The target was a bacterial 1,4-alpha-glucan branching enzyme, or possibly a single domain of it. Its binding site combined a patch of beta strands, the surrounding loops and one helical arginine.

Target sequence: MTRPVEGEHEHAREIRSTDEHEEHPGQTLVTTSHQVIRDWAEKRGARPATVPGTEHGGRPGVLRFDFPGFGGEGLQEISWDEWFKTFDERKLNFIYQEHTADGKQSNFFRLENPKRADA

Starting minibinder, 79 residues: SLERTFVNFILSLLSGNPKLDRQLKKLAKKFKKEVKKNGGKVSKKMVRKYMKKLIRIQKQLGHYFGEAIETYLDELDRQ

Structure prediction before any mutation:
């Protein structure tokens, strides 16, 4: 079950399932769907991870992805279950791109708490 | 250690964006050099100094890390 995307997202397209995609390269997307997030990450060879030393109460702290070739030795891989449990408990939005404006695959993502959203 | 955790955090933000990644790697190197000059001792004040520099980088390049920075700072304050 997918919790709804919350907050104002005037410039982001909401994605609710893996059947929905960008309308054009460079478009900012937003989702809370675990399947969409996992599919996006796996297409990039990325593994769910956290930054060691940021744990709180035995729970992962900073949530990241370990992308191939980008210094992943500083990250601790965690299960998708723990990643998504933490993501949902913090009520985060997943802000991301599928492609850069010039059409290359994008690794851009940002996690956002809609009650703390940055401009 | 506080040094290792902060360096790991900075490097976790690498994304394949050449300008951003260069700035992040440069920041991590400057932080390590300051820790060395300080006899290997790192303080929360030093980490916050470099976190402010990180926030400037994201503003200059328009690449915001959002909740990751907030989560790190919350945990730093807790320790």
């Amino acid at each position: 079950m997918t919790r709804p995307v919350e907050g104002e997202h005037e410039h982001a397209r909401e994605i609710r399932s893996t059947d929905e995609h960008e309308e054009h390269p460079g478009q900012t997307l937003v989702t809370t769907s675990h399947q969409v997030i996992r599919d996006w990450a796996e297409k990039r060879g990325a593994r769910p991870a956290t930054v060691p030393g940021t744990e709180h109460g035995g729970r992962p702290g900073v949530l990241r992805f370990d992308f191939p070739g980008f210094g992943g030795e500083g990250l601790q891989e965690i299960s998708w279950d723990e990643w998504f449990k933490t993501f949902d408990e913090r009520k985060l939005n997943f802000i991301y791109q599928e492609h850069t404006a010039d059409g290359k695959q994008s690794n851009f993502f940002r996690l956002e708490n809609p009650k703390r959203a940055d401009a | 250690s506080l040094e290792r955790t902060f360096v790991n955090f900075i490097l976790s933000l690498l994304s394949g964006n050449p300008k951003l990644d260069r700035q992040l790697k440069k920041l991590a190197k400057k932080f390590k050099k300051e820790v060395k000059k300080n006899g290997g001792k790192v303080s929360k004040k030093m980490v916050r100094k470099y976190m402010k520099k990180l926030i400037r980088i994201q503003k200059q390049l328009g690449h915001y890390f959002g909740e990751a920075i907030e989560t790190y700072l919350d945990e730093l304050d807790r320790q």

Helix 1 of the binder lay against target residues V51, G53, V62, R64, G74 and L75. Helix 4 reached target residues T54 and H56 as well as R90, L111 and R116. No experiments were involved, and all structures and binding effects are computational predictions. Each mutant was made from, and compared with, the best design so far, called the parent.

## Mutant 1: E67K

E67K was predicted to be strongly deleterious. In helix 4 of the parent, E67 formed a salt bridge with target R90, rested against L92 and L111, and shared a backbone hydrogen bond with L111. With lysine, the binder could not be placed reliably. The charge reversal probably turned attraction to R90 into repulsion.

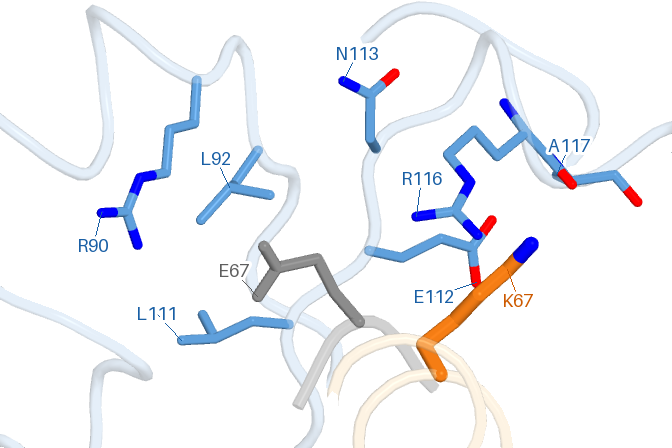
Binder substitution E67K, with the old side chain in gray, the new one in orange and target residues, including R90, L92 and L111, in blue. Throughout, dashed lines are the polar contacts of just the one model drawn; the text counts only contacts that most of the models share.

## Mutant 2: G66S and E75W

Together, G66S and E75W in helix 4 were predicted to be neutral. G66 had grazed target R110, L111 and D118, whereas serine made no consistent contact. Tryptophan kept the contact of E75 with target T54, and added packing and a hydrogen bond to the backbone of G53. However, binder T5 and Q79 lost their contacts with G53, and binder D74 lost its salt bridge to target R116. Gains and losses may have cancelled, and neither substitution was kept.

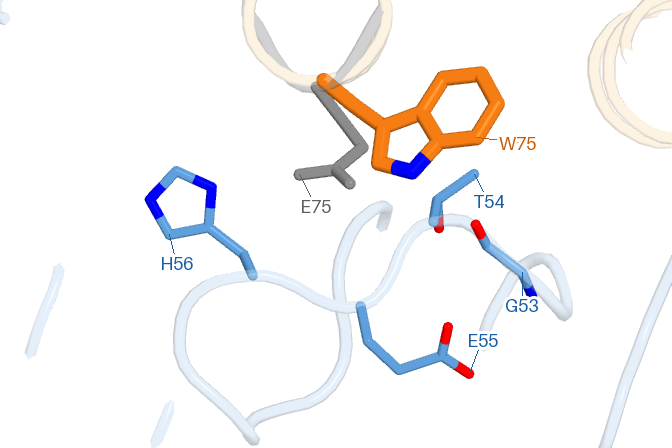
Binder substitution E75W beside target G53, T54, E55 and H56.

## Mutant 3: L14Y

L14Y, in the loop after helix 1, was predicted to be deleterious. Leucine had only brushed target F70, and the mutant had no dependable binding geometry. So slight a contact did not explain the result, although the larger, more polar tyrosine may have disturbed the binder's loop.

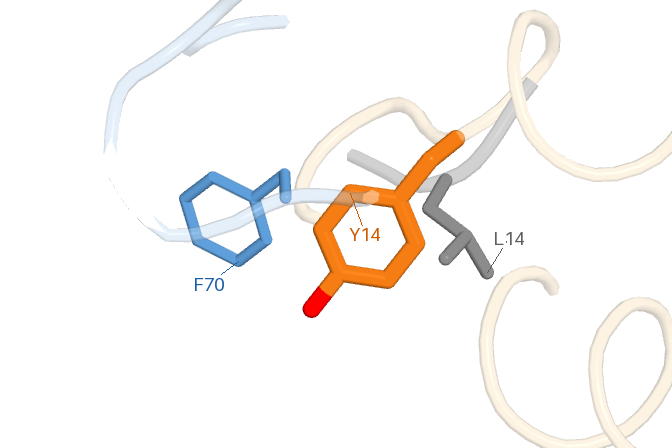
Binder substitution L14Y with target F70.

## Mutant 4: R78Q

Near the end of helix 4, R78Q was predicted to be deleterious. Arginine had lain against target H56 and hydrogen-bonded to it, whereas glutamine scarcely reached it. Glutamine can also donate hydrogen bonds, so its shorter reach was a plausible cause.

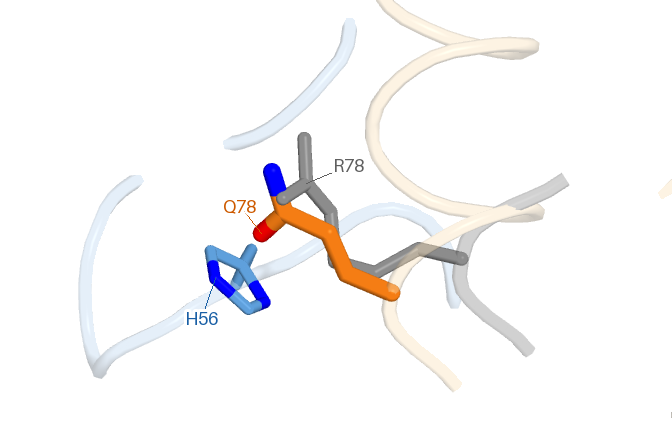
Binder substitution R78Q with target H56.

## Mutant 5: D21G

The helix 2 substitution D21G was predicted to be neutral. Aspartate had made marginal contact with target F70, and glycine had no steady partner. Elsewhere, the backbone of binder S15 gained a hydrogen bond to target N107, while binder Q79 lost its bond to target G53. The aspartate appeared to contribute little, and the parent was retained.

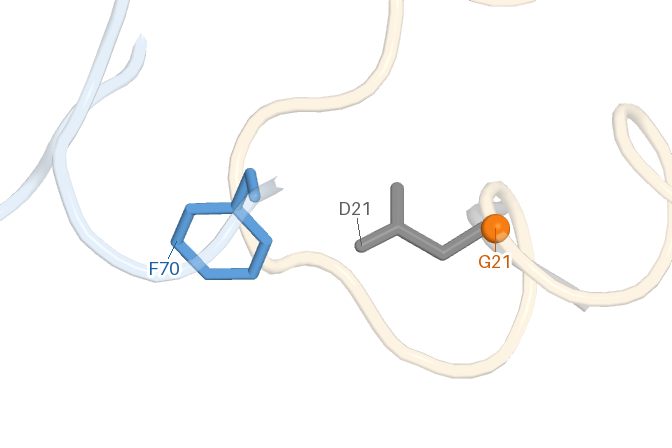
Binder substitution D21G with target F70.

## Mutant 6: L14Q and G16M

The pair L14Q and G16M was predicted to be strongly deleterious. Both original loop residues had touched target F70 only lightly, yet the mutant gave no reliable complex. Glutamine removed a hydrophobic side chain, and methionine replaced a glycine, which can adopt backbone angles unfavorable for other residues. Either could have reshaped the loop, but their effects were not separated.

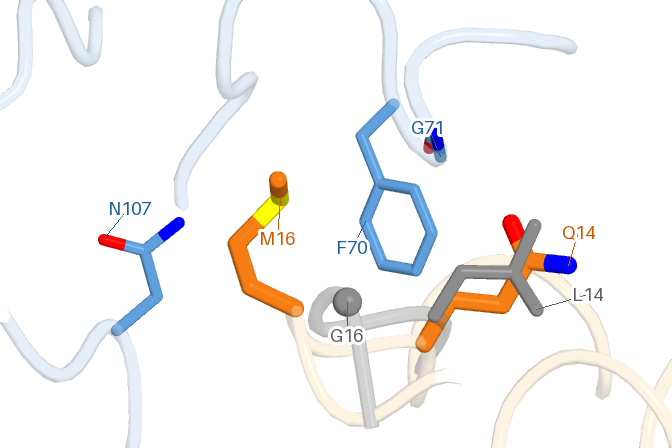
Binder substitutions L14Q and G16M near target F70, G71 and N107.

## Mutant 7: L13W

At the end of helix 1, L13W was predicted to be strongly deleterious. Leucine had made glancing contact with target R64, and with tryptophan the binder's position became uncertain. The indole ring may have been too large, since a residue with little target contact can still have little room around it.

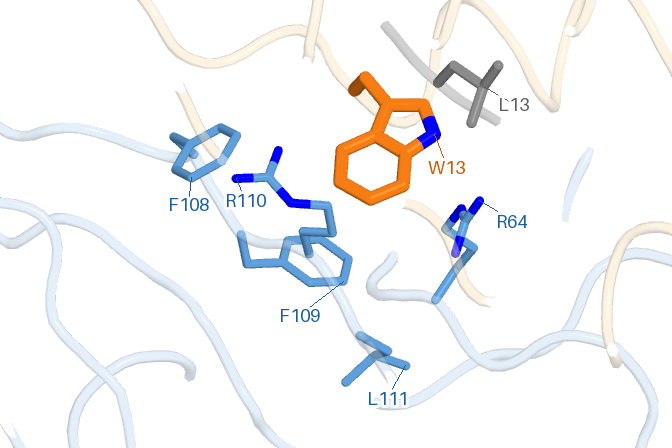
Binder substitution L13W with target R64, F108, F109, R110 and L111.

## Mutant 8: T71L

T71L was predicted to be strongly deleterious. This helix 4 threonine had sat against target G61 and V62, and no convincing bound arrangement emerged with leucine. Because glycine has no side chain, a helix can approach it closely, and the longer leucine probably obstructed that approach.

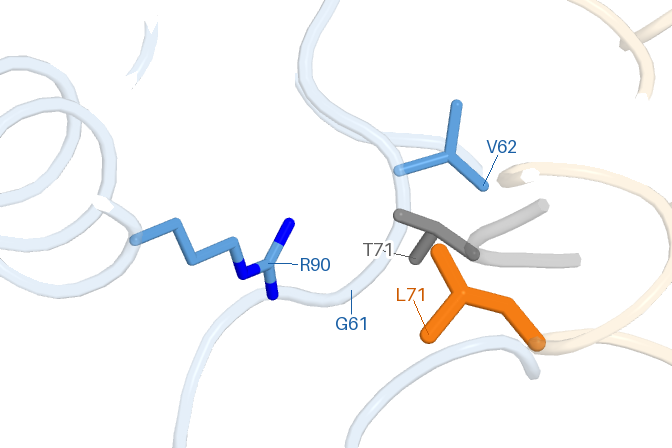
Binder substitution T71L, overlaid on the parent's pose, with target G61, V62 and R90.

## Mutant 9: L14W and S15W

Combining L14W with S15W was predicted to be strongly deleterious. Both parent residues had skimmed target F70, and S15 also lay near target N107. The mutant could not be positioned with confidence. Two bulky rings may have crowded the loop, though neither could be blamed alone. Every mutant that replaced L14 fared poorly, consistent with a structural role for the leucine.

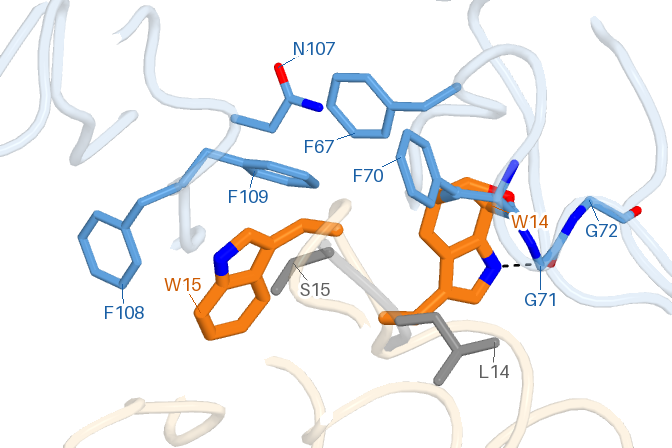
Binder substitutions L14W and S15W among target residues including F70, G71, N107 and F108.

## Mutant 10: F65Q

F65Q, in the loop before helix 4, was predicted to be strongly beneficial. Phenylalanine had hardly engaged target R110 and L111. Glutamine lay against R110 and formed hydrogen bonds to target R64 and the backbone of F109. Its amide can both donate and accept hydrogen bonds, which apparently suited polar groups on these strands that a phenyl ring could not satisfy. Although binder Q79 lost its bond to target G53, this mutant became the parent.

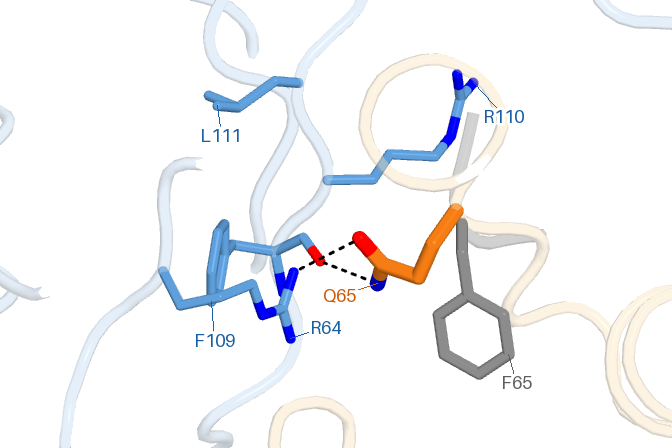
Binder substitution F65Q with target R64, F109, R110 and L111.

## Mutant 11: T5M

In helix 1, T5M was predicted to be deleterious. Threonine and methionine both rested on target G53, so the contacts offered no clear explanation. A short polar side chain may simply have suited this stretch of target backbone better than a long, flexible one.

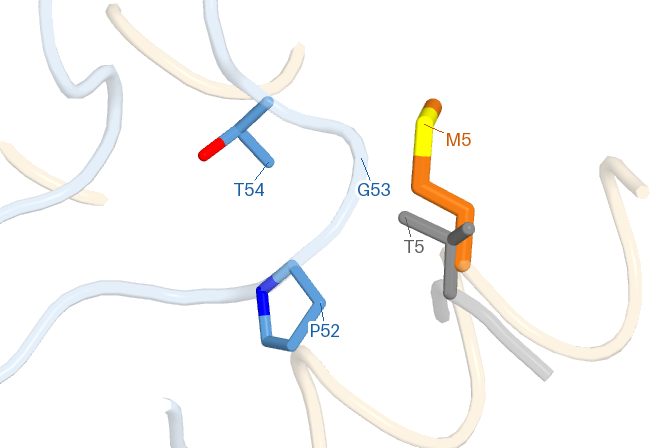
Binder substitution T5M beside target P52, G53 and T54.

## Mutant 12: S15N and E70Q

S15N and E70Q were jointly predicted to be beneficial. In the loop, S15 had only grazed target F70 and N107, whereas N15 formed a hydrogen bond to N107 through its backbone. In helix 4, E70Q gave up a salt bridge to target R116, leaving a faint contact. E70 had been close to target D118 in the starting design, so removing its charge might also have eased repulsion. Neither substitution was tested alone, and both were carried forward.

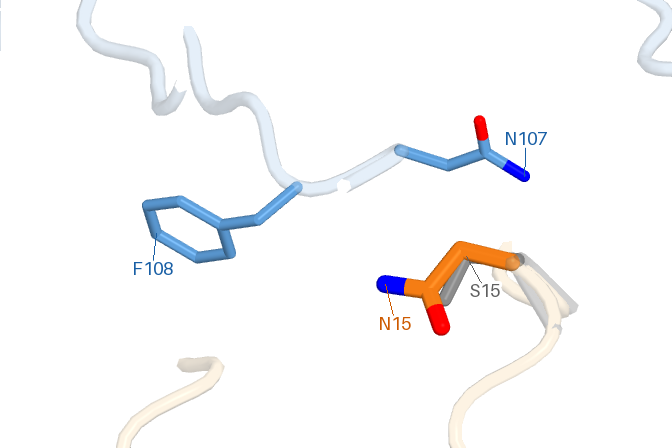
Binder substitution S15N with target N107 and F108.

## Mutant 13: D74E

D74E was predicted to be neutral. Both acidic side chains formed a salt bridge from helix 4 to target R116, whose flexibility presumably accommodated the extra methylene group. The parent kept its aspartate.

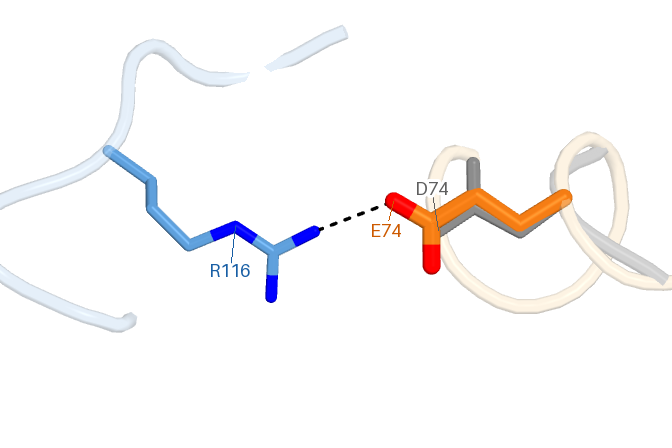
Binder substitution D74E with target R116.

## Mutant 14: E75W

Made alone in the current parent, E75W was predicted to be deleterious. As in mutant 2, tryptophan retained contact with target T54, packed against G53 and hydrogen-bonded to its backbone, while binder T5 lost its contact there. Binder R78 also recovered a hydrogen bond to target H56 that this parent lacked. Displacing T5 or losing the glutamate may have offset the added contacts in both mutants, with the balance depending on the other residues present.

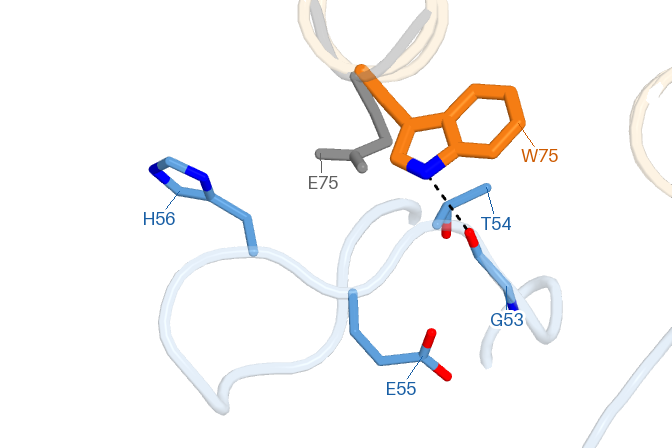
Binder substitution E75W with target G53, T54, E55 and H56.

## Mutant 15: N8T

The helix 1 substitution N8T was predicted to be beneficial. Asparagine had contacted only target G74, whereas threonine also met V51 and L75. Its compact, methyl-bearing side chain probably fitted this hydrophobic patch better and helped the helix settle. In keeping with that, binder T5 gained a hydrogen bond to the backbone of target P52, binder L11 met target G71, and binder S12 gained a hydrogen bond to target R64. Binder N15 lost its backbone bond to target N107, but the mutant became the parent.

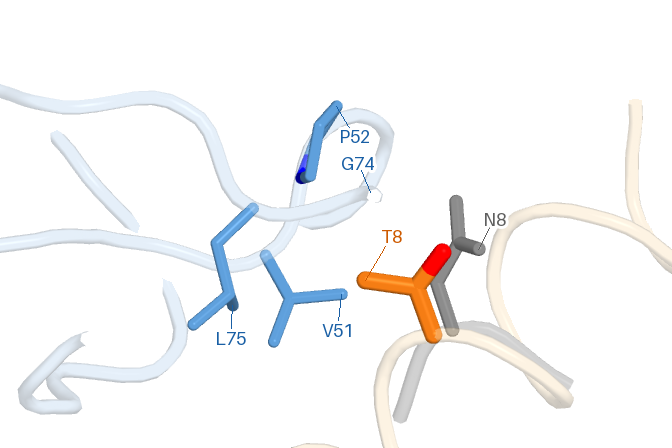
Binder substitution N8T among target V51, P52, G74 and L75.

## Mutant 16: S12E

S12E was predicted to be strongly deleterious. This helix 1 serine had nestled against target R64 and L75, bonding to R64 through both backbone and side chain. Glutamate yielded no trustworthy complex. Although its charge complemented the arginine, it was probably too large for the space that serine occupied.

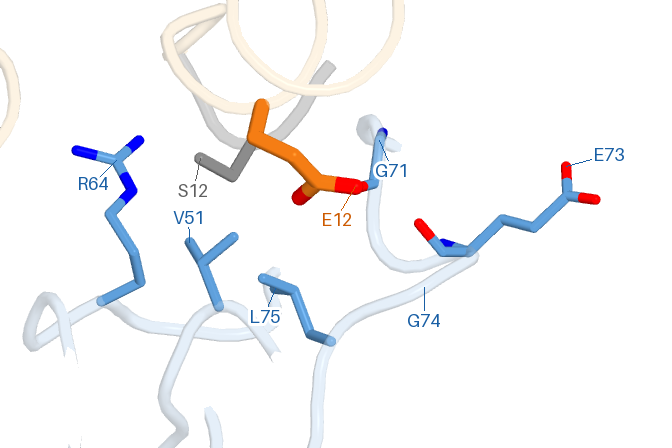
Binder substitution S12E among target residues including R64, E73 and L75.

## The best design and what the target favored

The best design was mutant 15, which carried N8T, S15N, F65Q and E70Q. It was predicted to be far better than the starting binder, and its interface was modelled with confidence.

Final sequence: SLERTFVTFILSLLNGNPKLDRQLKKLAKKFKKEVKKNGGKVSKKMVRKYMKKLIRIQKQLGHYQGEAIQTYLDELDRQ

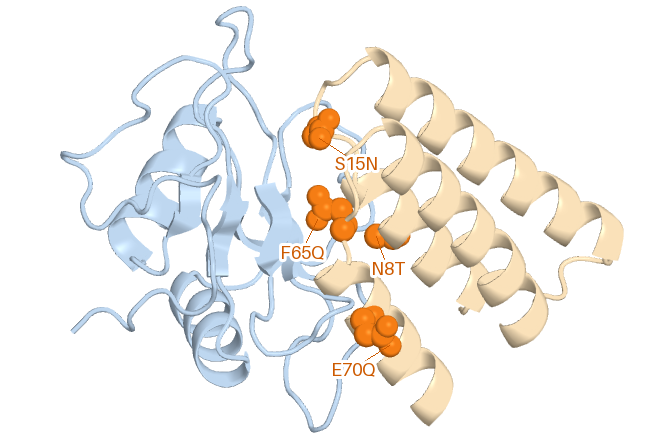
The whole final complex, with the target in pale blue, the binder in pale orange and side chains that differ from the start as orange spheres.

The predictions favored an interface built around the target's arginines. Target R64 was met by a small hydroxyl side chain at binder position 12 and by an amide at 65, which also reached the backbone of target F109. Target R90 was paired with glutamate at binder position 67, and target R116 with either acidic residue at 74. Compact threonines were preferred at binder positions 5, 8 and 71, where the helices approached glycines in the target's loops, and a long arginine at 78 reached target H56. Binder F9 and Y72 supplied aromatic packing against target V62 but were never varied, while binder N15 and Q70 were supported only as a pair.

The predictions disfavored a positive charge at binder position 67, shortening of R78 to glutamine, and replacement of L14. They also argued against the larger side chains tried at binder positions 5, 12, 13 and 71, and found no advantage in tryptophan at 75. Overall, this surface favored compact residues and well-placed polar groups over added bulk.